# Designing a minibinder against an acyl-CoA thioesterase

A phenylalanine at the end of a β-strand marks this site on the acyl-CoA thioesterase of a Flavobacteriales bacterium. All structures and binding outcomes here are computed predictions, not assay results.

Target sequence: MIDRSNDSMEKTGRHTLVVPIRFADIDGLNHVNNAVYLTYIESARIKYFNEVIGESIDWNKKGIILASASINFKVPVELADEEVIVSTWCSNIGTKSFELSYSIVNSKTKAIAAEASTTMVCFNYSEKRTIEMPELWKEKIKSYEQS

Starting binder: QNIRAEIQALMSRPGIKIEFHFRDGKLYIRFTLPDGTTKDFVLDGDSAETVLFAFTNDEDPLEAVLRAIDQ

Predicted starting complex, target first:
Amino acid sequence: MIDRSNDSMEKTGRHTLVVPIRFADIDGLNHVNNAVYLTYIESARIKYFNEVIGESIDWNKKGIILASASINFKVPVELADEEVIVSTWCSNIGTKSFELSYSIVNSKTKAIAAEASTTMVCFNYSEKRTIEMPELWKEKIKSYEQS
Amino acid sequence: QNIRAEIQALMSRPGIKIEFHFRDGKLYIRFTLPDGTTKDFVLDGDSAETVLFAFTNDEDPLEAVLRAIDQ
Repeated sequence: MIDRSNDSMEKTGRHTLVVPIRFADIDGLNHVNNAVYLTYIESARIKYFNEVIGESIDWNKKGIILASASINFKVPVELADEEVIVSTWCSNIGTKSFELSYSIVNSKTKAIAAEASTTMVCFNYSEKRTIEMPELWKEKIKSYEQS
Repeated sequence: QNIRAEIQALMSRPGIKIEFHFRDGKLYIRFTLPDGTTKDFVLDGDSAETVLFAFTNDEDPLEAVLRAIDQ
């Protein structure tokens, strides 16, 4: 088990995604719309899975269901800030579930714009039942996070 | 009533925390304000499924919540 669930104060996991801020992301107050941060997190989660676990996953038999999401909005980001960096790491591994944590940082100011977490439950869609987290997934995540 | 306006106001506040919990065909949403107080909302059935879909298909989950409440 990875110690310290939701430890967003550790700053950066090894996995990062650079996200350019788009004009469409900006609300009428010249800030990245709070809802847009959730799309940044989804992009980071997908990239984490593809790069850490790999793309040859049979999702019908070894898939996931989103059980919960949490996001804490801290410092607004503006279009002039140009991009954010999303750091993603696995903060908890349970028997049938795991938690990814996210830190969204303004690349220009270095301020933490938002912190988030998602909990996924491992699921077999063909049999419509929860499953234990695949051992291979645990091994790849632990190897990647290493320490 | 004014639930949409309440949620929109909560979403625009700095220092807000939002939690989504999908359980038993329902979606429980908790906003935690900077002073630690909470505001809770519950969606069910098709509304909860719509928000879950937004989370998994690169759509705006908070807009999906607002649409579900307008129903």

The binder's first strand pairs with the target backbone at Ala67, Ala69, Ile71 and Phe73, while its helices cover the target's Ala35, Leu38 and Leu66. Each variant is built on and compared with the template, the best design so far.

## I16T, H21E and T56D

What follows from I16T and H21E in the first strand, with T56D in the second helix? Predicted affinity falls sharply. Threonine keeps the backbone bond to target Phe73 but loses isoleucine's packing there. Binder Glu21 still meets target Ser68, and Asp56 brushes target Arg45 instead of Glu42. Lost nonpolar contact may matter, though no substitution is isolated.

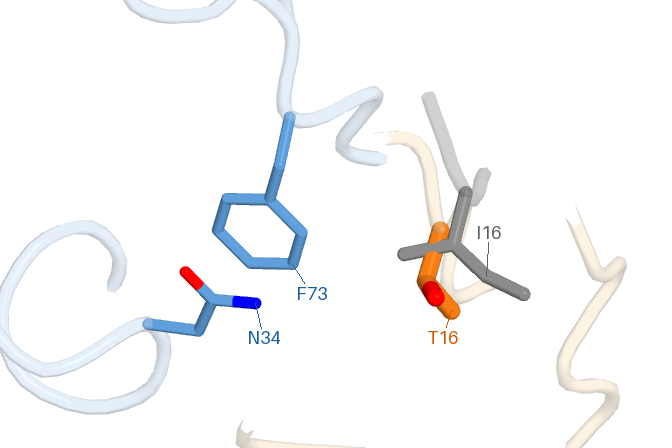
I16T beside target Asn34 and Phe73, with the old side chain gray, the new one orange and target residues blue. The close-ups each come from a single predicted structure, whose polar contacts are dashed; the description keeps to bonds found in a majority of the models.

## D58N

How does the loop substitution D58N fare? It comes out ahead in the prediction and becomes the template. Aspartate bonds to target Glu42 through its backbone but puts two negative charges close together. Neutral asparagine only grazes target Thr39, Glu42 and Ser43, so relief from repulsion probably outweighs the lost bond.

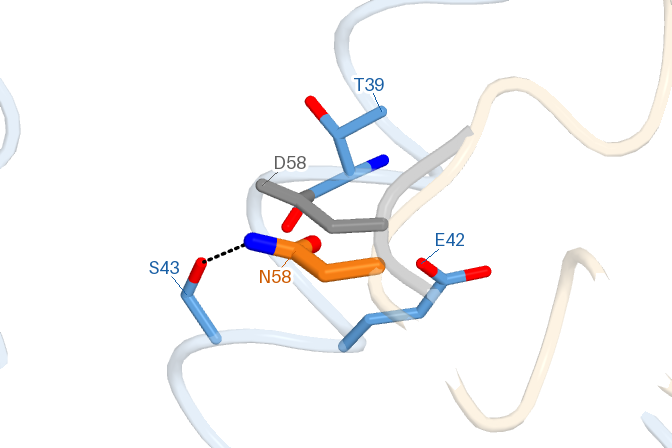
D58N near target Thr39, Glu42 and Ser43.

## E19D, F22S and E59K

What if the strand takes E19D and F22S, and the loop E59K? The variant underperforms in silico. Binder Asp19 gains a hydrogen bond to target Ser70, while Lys59 makes no lasting contact. Serine keeps the backbone pairing but gives up phenylalanine's packing against target Leu66 and Ala67. The cause could lie with any of the three.

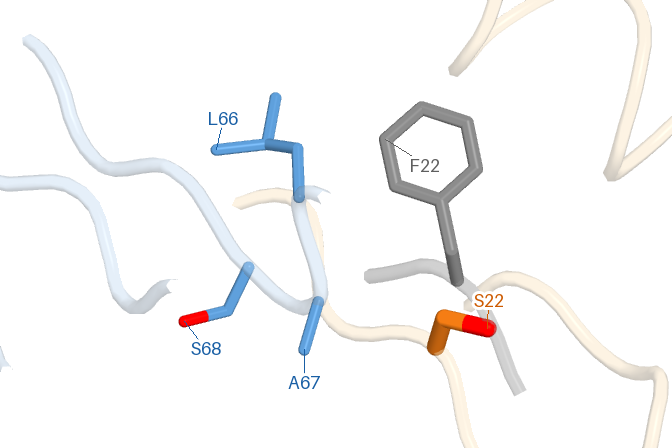
F22S beside target Leu66, Ala67 and Ser68.

## E19K

Does reversing a strand charge with E19K matter? It is predicted to diminish binding. Lysine rests against target Ser70, which glutamate only skims, but binder His21 and Phe22 lose their packing with target Ser68 and Ala67, suggesting a poorer fit farther along the strand.

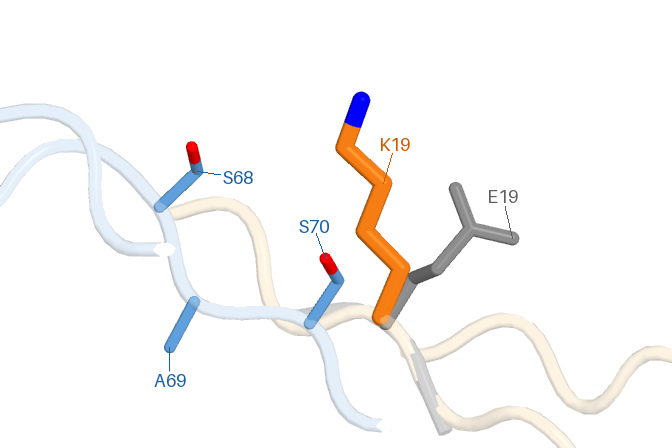
E19K alongside target Ser68, Ala69 and Ser70.

## K17L, F22Q and E59S

What do K17L and F22Q in the strand do with E59S in the loop? They are computed to be strongly unfavorable. In the template, binder Lys17 lies against target Asn72, and Phe22 against target Leu66 and Ala67. The variant has no reliably modelled placement, so its contacts cannot be read.

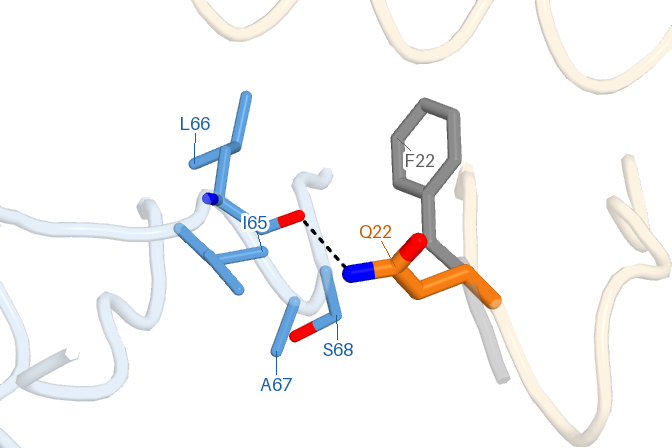
F22Q with target Ile65, Leu66, Ala67 and Ser68.

## N57F

What does N57F do in the second helix? Predicted affinity falls. Asparagine has no stable contact in the template, and the new ring only just reaches target Tyr125. Binder Leu52 gains packing with target Ile65, while binder Phe20 loses it with target Leu38. The ring may be too poorly buried here to help.

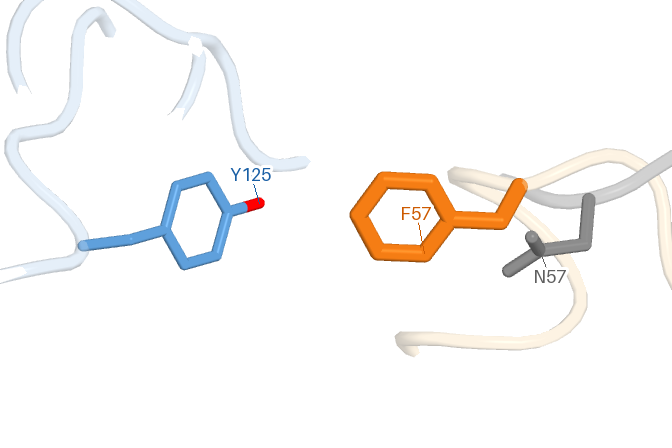
N57F near target Tyr125.

## H21S

How does the strand respond to H21S? This variant comes out behind in the prediction. Histidine sits against target Ser68, whereas the smaller serine hardly reaches it or Ala67. That is the visible change, though it need not be the cause.

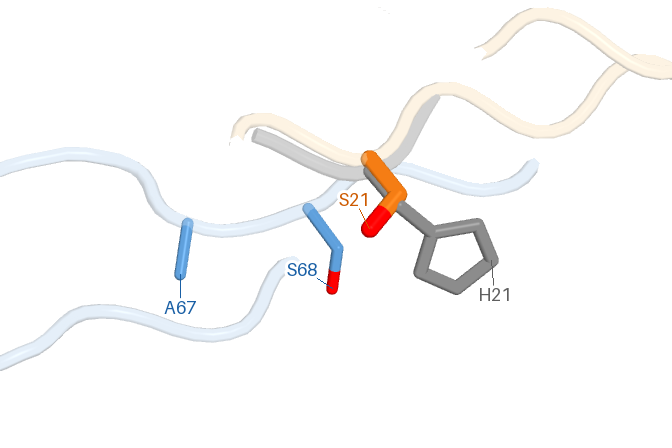
H21S beside target Ala67 and Ser68.

## N58D, E59D and D60P

What happens when the loop takes N58D, E59D and D60P? The combination is computed to be unfavorable. Binder Asp59 only brushes target Glu42, and proline loses faint contacts with target Ala35 and Thr39. Binder Asp58 again brings negative charge near that glutamate, a likely penalty given the D58N result.

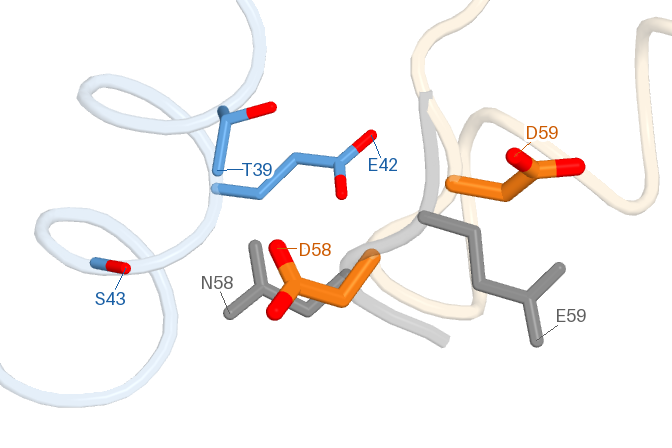
N58D and E59D near target Thr39, Glu42 and Ser43.

## F22N

What comes of exchanging a strand ring for an amide in F22N? Predicted affinity is essentially unchanged, and the template stays. Asparagine retains the pairing and packing with target Ala67 and hydrogen-bonds to the backbone of target Leu66, perhaps making up for the ring's lost contact there.

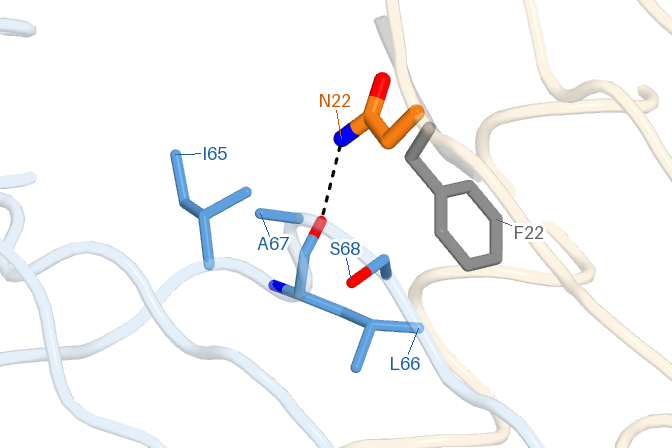
F22N with target Ile65, Leu66, Ala67 and Ser68.

## H21T

And H21T, next door on the strand? It comes out about level in the prediction and is not kept. Threonine, like serine, only grazes target Ala67 and Ser68, so the contacts do not explain why the two fare differently. Threonine's greater preference for strands is one possibility.

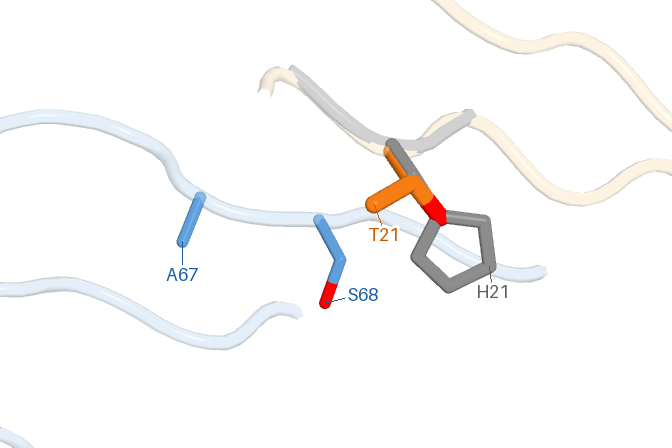
H21T beside target Ala67 and Ser68.

## H21S, N57F and E59D

How do H21S, N57F and E59D behave together? The variant outperforms the template in silico, and all three are carried forward. Binder Phe57 now nestles against target Trp59 and Tyr125, a natural setting for an aromatic ring, while binder Ser21 and Asp59 make little or no contact.

Packing along the strand also shifts. Binder Phe20 moves from target Leu38 to Leu66 and Ala67, taking over from binder Phe22, and binder Glu19 settles against target Ser70. H21S and N57F each underperform alone, so the gain appears to depend on context, and no single substitution can be credited.

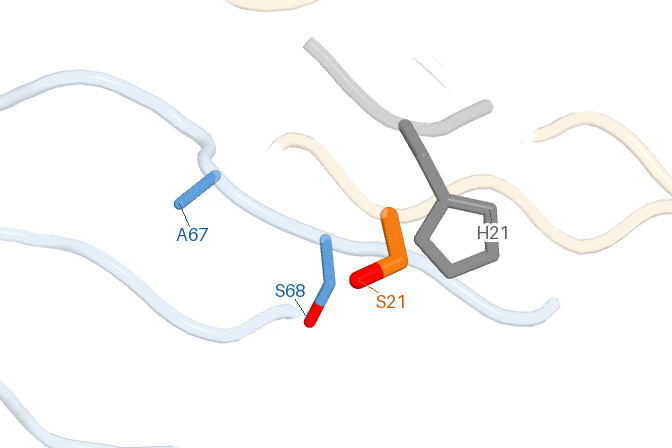
H21S with target Ala67 and Ser68.

## K17N

What does the strand substitution K17N change? Computed binding holds about steady, so lysine stays. Asparagine preserves the contact with target Asn72 and adds hydrogen bonds to target Ser70 and the Ile71 backbone. These may merely repay the cost of shedding water.

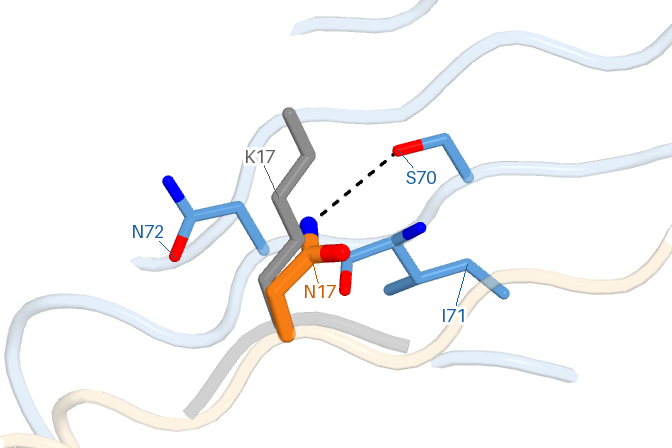
K17N alongside target Ser70, Ile71 and Asn72.

## G15N, I18Q and L62M

What about G15N and I18Q in the strand, with L62M in the third helix? Predicted affinity falls steeply, and no dependable complex emerges. In the template, binder Gly15 and Ile18 both engage target Phe73, while Leu62 covers target Ala35 and Leu38. Polar glutamine may suit that ring poorly, but its effect cannot be separated.

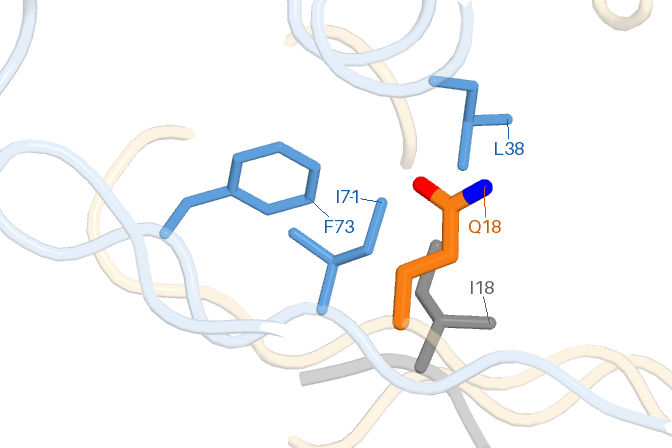
I18Q among target Leu38, Ile71 and Phe73.

## R13D, I18V and S21A

How does R13D in a loop combine with I18V and S21A in the strand? The variant comes out far behind in the prediction. Binder Asp13 gains a backbone bond to target Asn34, and Ala21 stays peripheral. The shorter valine leans on target Ile71 instead of Phe73. Although binder Met11 and Phe22 gain contacts, Phe20 loses its packing across target Leu66, Ala67 and Ser68, suggesting a less snug strand.

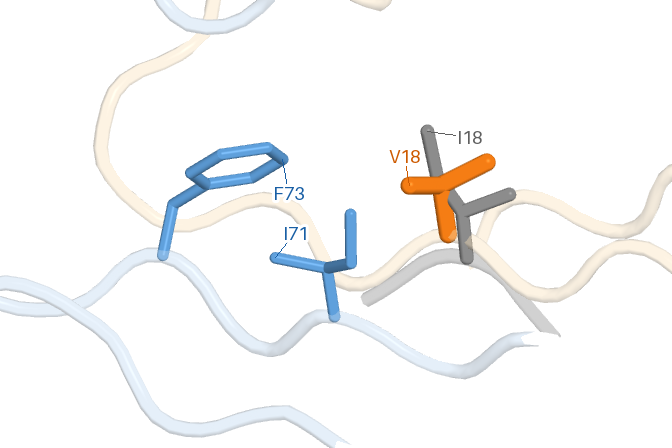
I18V beside target Ile71 and Phe73.

## G15W, K17Y and S21N

What results from G15W, K17Y and S21N, all in the strand? They are predicted to diminish binding greatly, leaving the binder's position uncertain. Bulky rings might disrupt the pairing where binder Gly15 and Lys17 meet target Phe73 and Asn72, but no trustworthy contacts confirm this.

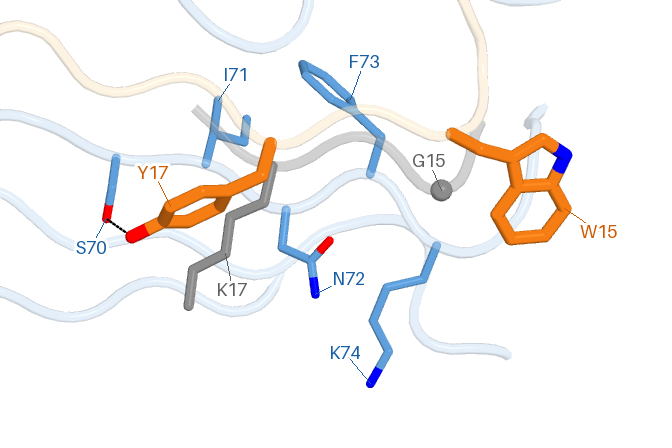
K17Y and G15W along target residues Ser70 to Lys74.

## S12N

Does S12N in the first helix make a difference? It is computed to be roughly neutral and is not adopted. Serine skims target Asn34, and asparagine adds only glancing contacts with target Asp27 and Asn33, as fits a position on the rim.

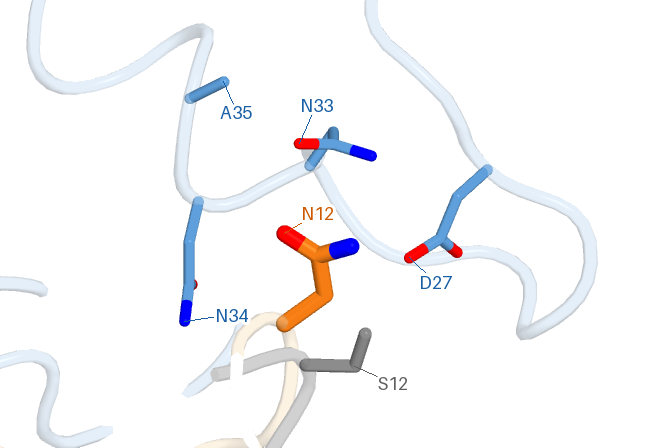
S12N near target Asp27, Asn33, Asn34 and Ala35.

## I18Q, E19R and T56S

What if I18Q and E19R in the strand accompany T56S in the second helix? The variant underperforms badly in silico, with no convincing bound arrangement. In the template, these positions respectively touch target Phe73, touch Ser70 and hydrogen-bond to the Leu66 backbone. Losing isoleucine is again a plausible but unisolated cause.

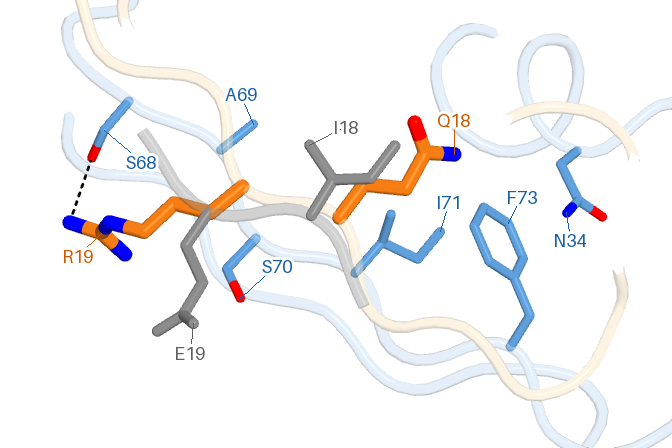
I18Q and E19R with target Asn34, Ser68, Ala69, Ser70, Ile71 and Phe73.

## The design with H21S, N57F, D58N and E59D

The best design carries these four substitutions and comes out far ahead of the start in the prediction, with a confidently modelled interface.

Final binder: QNIRAEIQALMSRPGIKIEFSFRDGKLYIRFTLPDGTTKDFVLDGDSAETVLFAFTFNDDPLEAVLRAIDQ

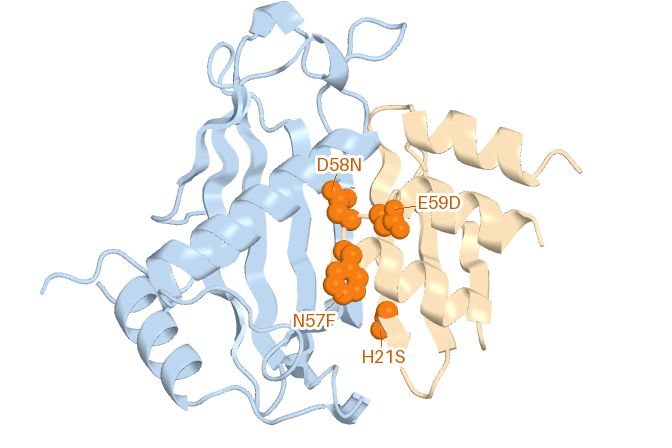
The whole complex, with the target pale blue, the binder pale orange and side chains that differ from the start as orange spheres.

The predictions favor a binder strand that pairs with the target from Ala67 to Phe73. Nonpolar side chains back it up: binder Ile16 and Ile18 against target Phe73, Phe20 across target Leu66 to Ala69, and Leu62 against target Ala35 and Leu38. Binder position 58 favors a neutral amide, which in the final model hydrogen-bonds to target Thr39 and Glu42. An aromatic ring at binder position 57 suits target Trp59 and Tyr125, though it is favored only with its companion substitutions. Asparagine is tolerated at binder positions 12, 17 and 22 in the templates tried.

The predictions argue against an acid at binder position 58, lysine at 19 and, less certainly because those substitutions come in groups, replacing the binder's Gly15 or making its Ile16 or Ile18 smaller or more polar.